# Substitutions in a nanobody against a carboxymuconolactone decarboxylase-like protein

The target is a carboxymuconolactone decarboxylase-like domain-containing protein from Agaricomycetes.

Target sequence: MSEQRPNERAHKELYDAGMVMRRKVMGDAYVDNQLKQGASDFMRPMQELATGAAWGTIWTRPGLELKQRSLIVIALLASQGKEAELKGHIRGAVNNGASEVEIRETLLHVASYCGAPSGMWSFRVADEAIRKLKEEGLLPA

Starting nanobody, numbered sequentially along the chain: QVQLVESGGGLVQAGGSLRLSCAASGFTISTLNGAWYRQAPGKEREWVAAINPSGNITKYADSVKGRFTISRDNAKNTVYLQMNSLKPEDTAVYYCYVAKSGKYWGQGTQVTVSA

A model of the two together, with the target as the first chain:
């Protein structure tokens, strides 16, 4: 018998809305892989938090377009050196209509404010991710 | 053996519409991105549109946004390009593209838009 936490219906509503947004931004293949990697009982609360909170309550807000939100996330992840997440969100930004130029300009801001080594690292990560997106036909060559 | 076959091209007057199909055989495309490219005489091949496996993410070149719609029917192993409000500048050979372990192109279908 599972324990029922307070406000379970509200949590489900946020999770369902968050999952729709997460798949719209990141793509089904990326999300399916993340859910598979986080399928353990230990990981489940974190997967639910990520989907329900960030994707369900922040990404669903008005006031910024999805492309703008993706570029902000790219800058944050690049500045923190989160390589796997940065690669994923570069794909997400392209899904949201970000151009190669817009991603480049965002990372130049990171380099300017966070230092050249962080900038160079983030450019190498992004260059590889962009090359793959071009090969997949998701960006112009 | 992977094969992509485009169809639906032809001659149409400006303002008209055409629907291109790209049928895959020898493999399943439901897990792959689909894309359309085009090549006008004397020009380099250019990217036109792309669609992800589930079809919920689509992208377009600026020159065709609002006029072209990419779609797919995974049950039919097919990708489509609906082309509306056609202009003479859209005249080209249109190619279907899929990347898996290699780059696979169809043979192309001619679209000619007369003034």

All structures and binding outcomes here are computed predictions, with no measurements behind them.

## Mutant 1: S54->G

The starting nanobody is our first reference. Its S54, in CDR2, hydrogen-bonds to and rests against target D28. Compared with the reference, the binder carrying S54->G shows a predicted loss of affinity. Glycine keeps no steady contact, so losing the hydroxyl or loosening the loop may be the cost.

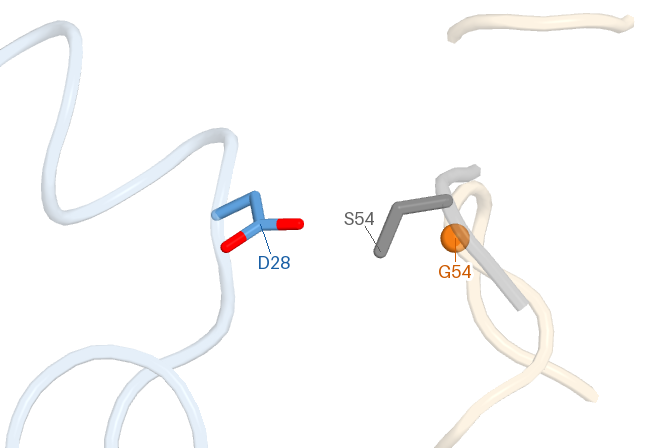
S54->G beside target D28, with the old side chain gray, the new one orange and target residues blue. Only one of the repeated predictions is pictured each time, with dashes for its possible hydrogen bonds; a bond that most other predictions lack is treated as absent in the text.

## Mutant 2: S54->N and N56->D

S54 changes again, together with CDR2 neighbor N56, which grazes target R23, K24 and D28. This variant shows reduced predicted binding. Its position on the target is uncertain, so contacts cannot tell us which substitution is responsible.

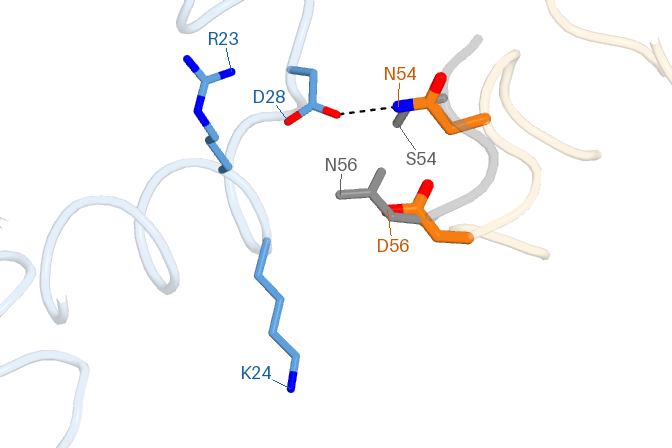
S54->N and N56->D near target R23, K24 and D28.

## Mutant 3: N52->D and N56->G

Both CDR2 asparagines lie at the interface's edge, N52 by target G27 and D28, and N56 by target R23, K24 and D28. The variant is predicted to bind about as well, and the reference stays. D52 still only brushes the target and G56 loses touch, suggesting that neither asparagine contributes much.

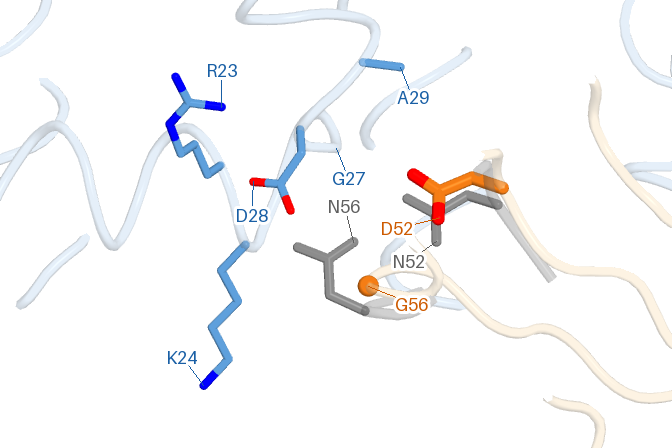
N52->D and N56->G near target R23, K24, G27 and D28.

## Mutant 4: A50->Y and S54->R

In CDR2, A50 sits against target L138, while S54 bonds to target D28. This binder is expected to bind far more weakly than the reference. No reliable bound structure emerges. Tyrosine may be too large for alanine's space, but the two substitutions are not separated here.

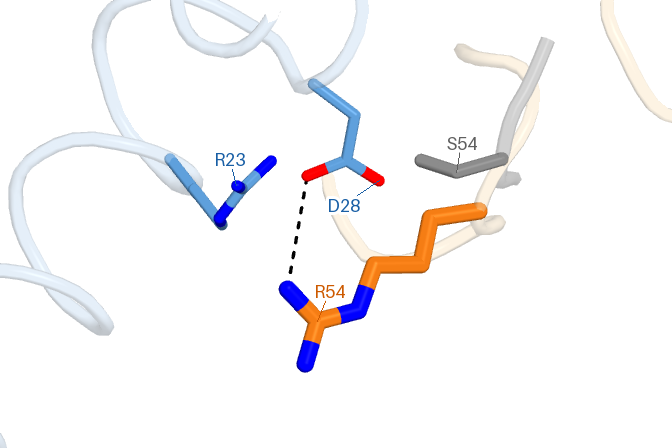
S54->R near target R23 and D28.

## Mutant 5: N33->Y and S54->R

The same arginine now accompanies a substitution at CDR1 residue N33, which hydrogen-bonds to target E136 and leans on target L138. Predicted affinity is greatly diminished versus the reference. The mutant cannot be placed with confidence. Trading N33's compact amide for a ring is one possible cause.

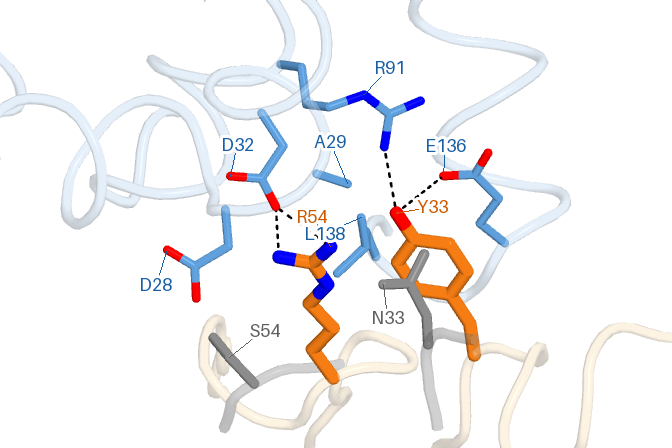
N33->Y and S54->R with target D28, D32, E136 and L138.

## Mutant 6: Y97->K

Y97, in CDR3, hydrogen-bonds to the backbone of target E135 and lies against target E135 and G137. If Y97->K is introduced, binding is predicted to weaken sharply. The resulting geometry is uncertain. Lysine might seem suited to a glutamate's neighborhood, but its flexible chain probably cannot replace a rigid ring that holds a hydroxyl against the backbone.

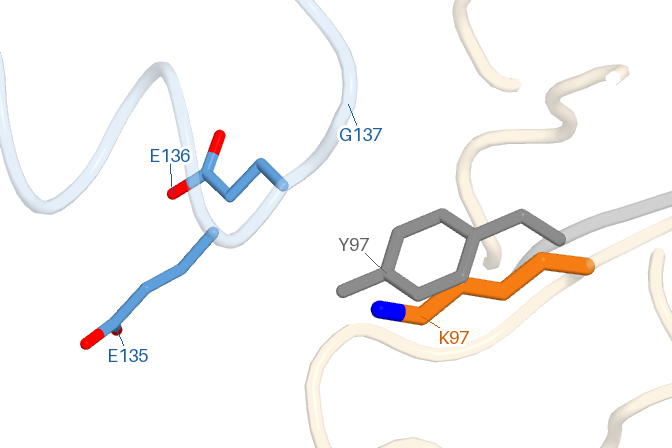
Y97->K beside target E135, E136 and G137.

## Mutant 7: A35->V

A35, in CDR1, rests against target G137. Compared with the reference, the binder carrying A35->V shows a predicted gain in affinity, and it becomes the new reference.

V35 also meets G137. Because glycine has no side chain, the larger valine plausibly fills spare room against the target's backbone. Nearby binder contacts shift too: N33 now bonds to the backbone of target E136 instead of its side chain, A50 eases away from target L138, and Y97 no longer presses on G137.

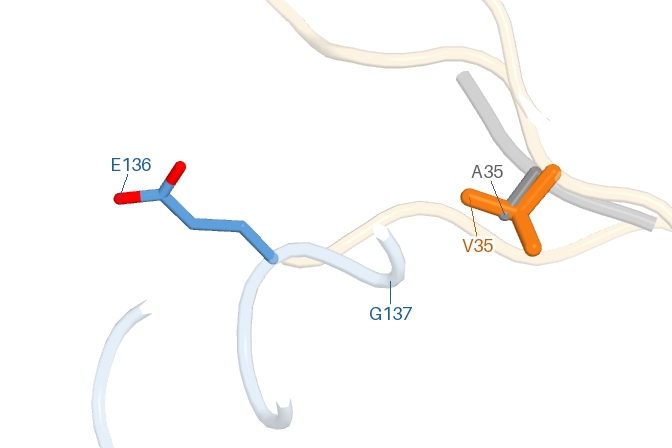
A35->V beside target E136 and G137.

## Mutant 8: A50->S and S54->Q

In the new reference, A50 only skims target G137 and L138, and S54 keeps its bond to target D28. The variant shows greatly reduced predicted binding. With no dependable structure, the cause stays open, though a hydroxyl near leucine could be unfavorable and glutamine may overshoot serine's partner.

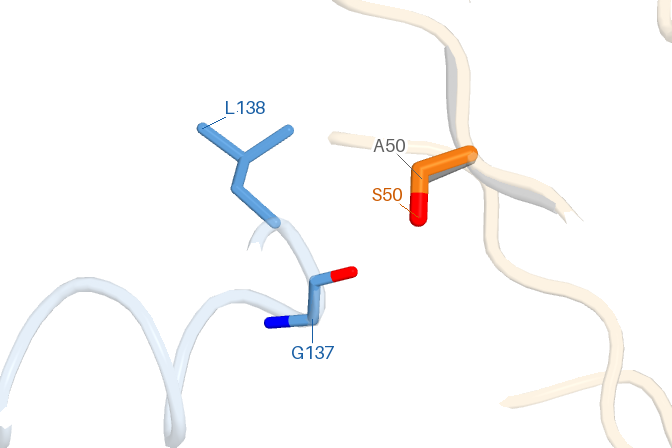
A50->S laid onto the reference's pose, near target G137 and L138.

## Mutant 9: S54->T and I57->M

S54 bonds to target D28, and I57, also in CDR2, sits against target N95. This variant is predicted to bind worse. M57 preserves the N95 contact, whereas T54 hardly reaches D28. The missing hydrogen bond is a likely cause, although methionine may contribute.

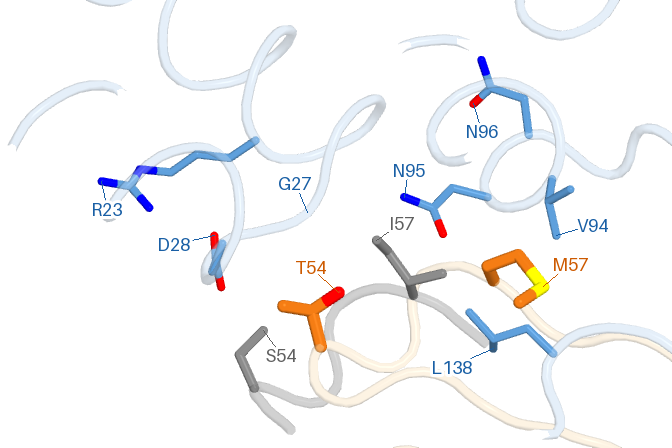
S54->T and I57->M with target D28, V94 and N95.

## Mutant 10: N52->H and N56->D

In the reference, N52 has no lasting contact, and N56 brushes target R23, K24 and D28. The mutant is expected to bind more strongly, so both substitutions join V35 in the reference.

H52 hydrogen-bonds to target N95, perhaps because histidine reaches farther than asparagine. D56 lies against target D28 and bonds to its backbone, despite bringing two negative charges together. The new bonds appear to outweigh that repulsion, but this mutant alone cannot divide the credit.

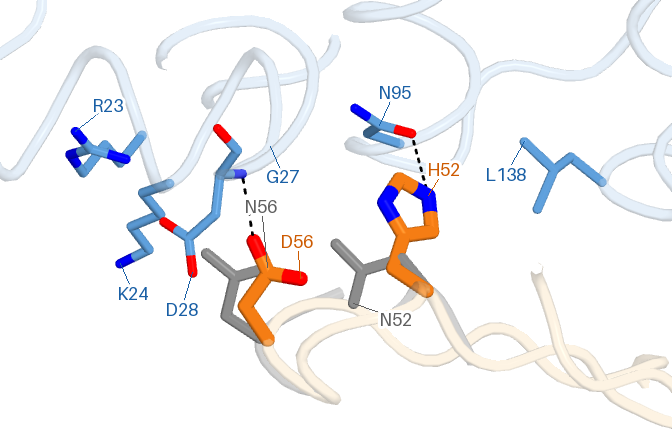
N52->H and N56->D with target G27, D28 and N95.

## Mutant 11: N33->K and D56->Y

Binder N33 and D56 bond to the target backbone at E136 and D28, respectively, and N33 also touches target L138. Predicted affinity falls far below the reference's. No trustworthy pose results. Both replacements are larger, and either could crowd a close approach to the backbone.

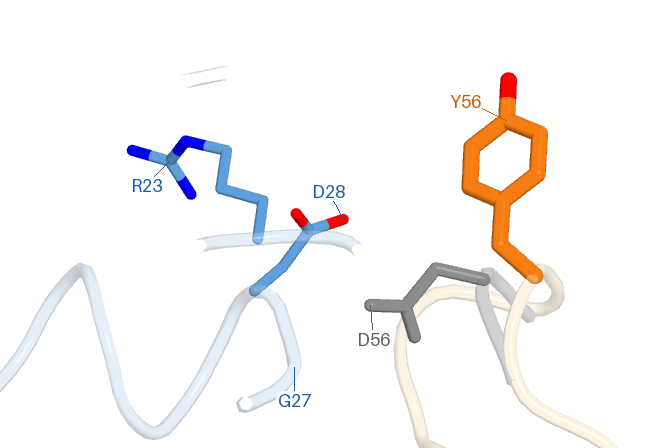
D56->Y laid onto the reference's pose, near target R23, G27 and D28.

## Mutant 12: A50->G

Binder A50 lightly touches target G137 and L138. If its methyl group is removed, binding is predicted to weaken. G50 keeps only a faint contact with G137. Even light nonpolar contact with L138 may matter, or alanine may help hold the binder's strand in shape.

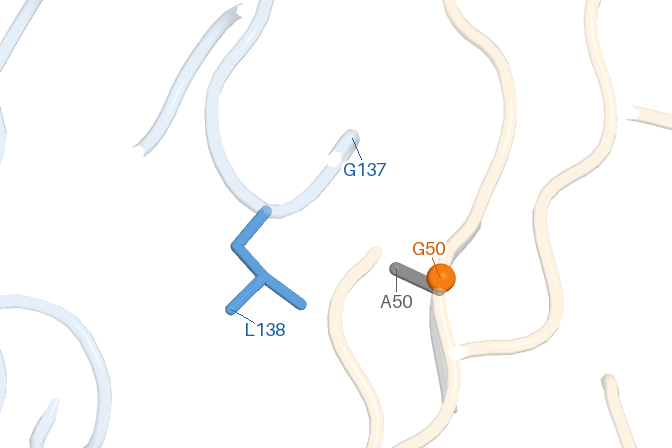
A50->G beside target G137 and L138.

## Mutant 13: Y97->E

Binder Y97 still bonds to the backbone of target E135. Compared with the reference, the binder carrying Y97->E shows a large predicted loss of affinity. Its placement is unresolved. Repulsion from target E135 and E136 is possible, but lysine also fares badly here, so losing tyrosine itself is the simpler explanation.

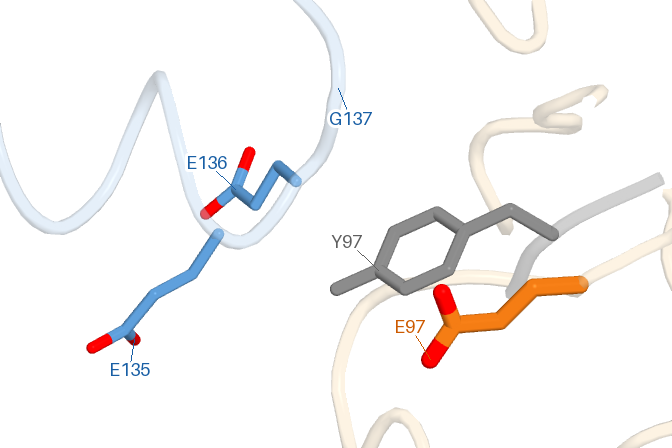
Y97->E beside target E135, E136 and G137.

## Mutant 14: D56->G

Binder D56 bonds to the backbone of target D28 while sitting near its negative charge. The D56->G variant shows essentially unchanged predicted binding, and the reference keeps D56. Glycine makes no stable contact, so aspartate's bond and repulsion may roughly cancel. This points to H52 as the likelier source of mutant 10's gain.

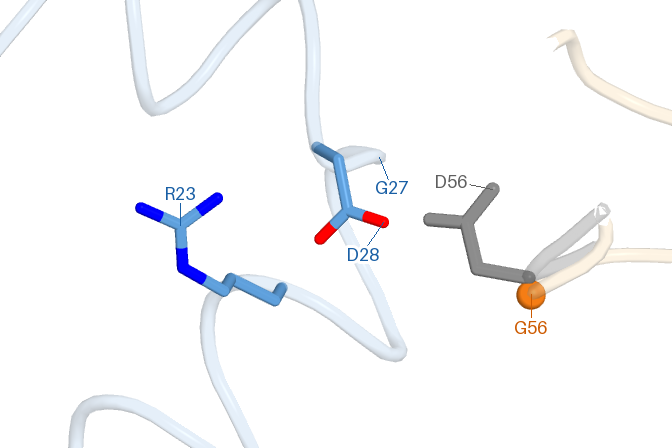
D56->G near target R23, G27 and D28.

## Mutant 15: N33->V and I57->P

Binder N33 engages target E136 and L138, and binder I57 rests on target N95. This variant is predicted to bind far worse. It has no well-defined interface to inspect. Valine's side chain cannot hydrogen-bond and proline constrains the backbone, so either could be responsible.

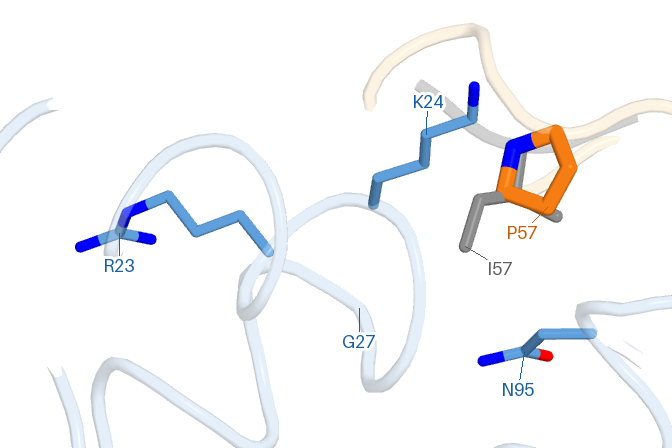
I57->P near target R23, K24, G27 and N95.

## Mutant 16: N33->Y and Y97->A

Binder N33 and Y97 bond to the backbone of adjacent target residues, E136 and E135. The mutant is expected to bind much more weakly than the reference. Its bound arrangement is uncertain, but removing both side chains plausibly releases this stretch of the target.

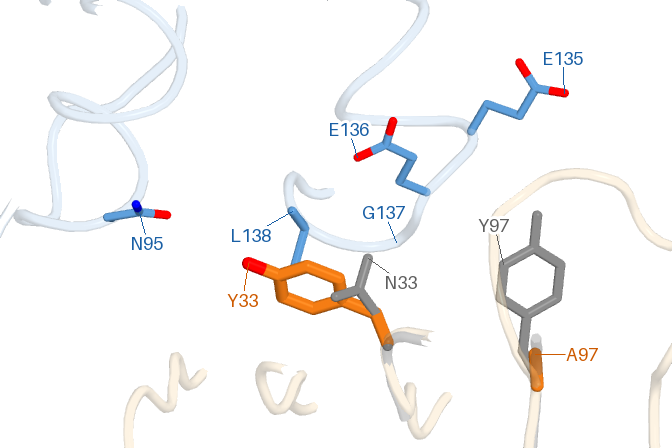
N33->Y and Y97->A laid onto the reference's pose, near target E135, E136, G137 and L138.

## Mutant 17: S54->R and K59->M

S54 bonds to target D28. K59, also in CDR2, bonds to the backbone of target V94 and lies against target V94 and L138. Predicted affinity improves over the reference, and both substitutions are carried forward.

R54 stretches along target D28 and A29 and forms a salt bridge with target D32, which may repay the loss of serine's bond. M59 gives up lysine's hydrogen bond but keeps the V94 and L138 contacts, where an uncharged chain probably fits better. Neither substitution is tested alone. Still, arginine is tolerated here, which casts suspicion on its partners in mutants 4 and 5, although the reference has since changed.

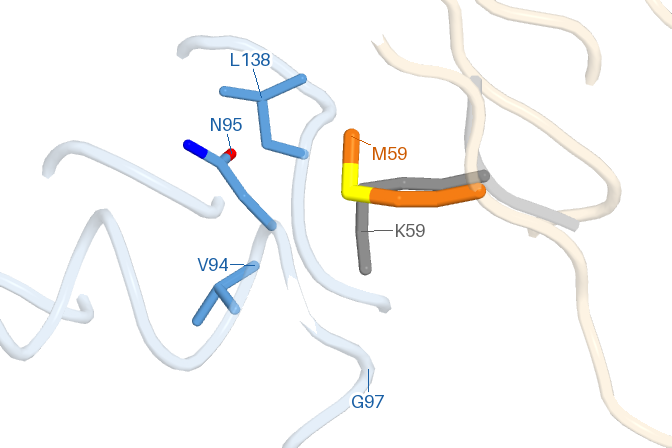
K59->M beside target V94, N95 and L138.

## Mutant 18: A50->N

Binder A50 remains in glancing contact with target G137 and L138. If A50->N is introduced, binding is predicted to weaken greatly, so alanine stays. No convincing pose is found, but a larger, polar amide probably suits this spot beside leucine poorly.

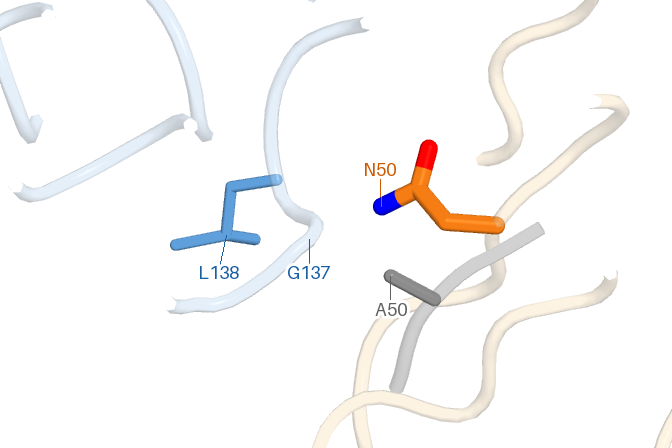
A50->N beside target G137 and L138.

## The resulting design

Mutant 17 is the best overall. It carries A35->V, N52->H, S54->R, N56->D and K59->M, has a confidently modelled interface, and is predicted to bind far better than the starting nanobody.

Final sequence: QVQLVESGGGLVQAGGSLRLSCAASGFTISTLNGVWYRQAPGKEREWVAAIHPRGDITMYADSVKGRFTISRDNAKNTVYLQMNSLKPEDTAVYYCYVAKSGKYWGQGTQVTVSA

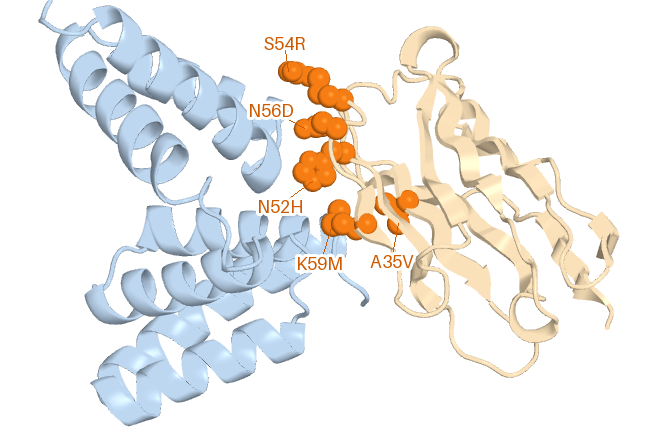
The final complex, with the target pale blue, the binder pale orange and side chains that differ from the start as orange spheres.

## What this target wants from a binder

The predictions favor a close fit to the target's backbone from E135 to G137. Binder Y97, N33 and framework residue W47, which is never varied, supply the hydrogen bonds, and a compact hydrophobic valine at binder position 35 covers target G137. Alanine at position 50 does better than either glycine or asparagine.

Around target V94, N95 and L138, the favored design combines a hydrogen-bonding histidine at binder position 52 with nonpolar chains at 57 and 59. Facing acidic target D28 and D32, binder position 54 appears to need a polar partner of suitable reach: serine for D28 or, in the design carrying M59, arginine for D32. Position 56 is less demanding, with aspartate and glycine faring alike.

The predictions argue against putting either charge in place of binder Y97, removing the side chain at 54, or adding bulk or polarity at 50. Replacing N33 and placing proline at 57 also look unfavorable, though that evidence comes only from paired substitutions.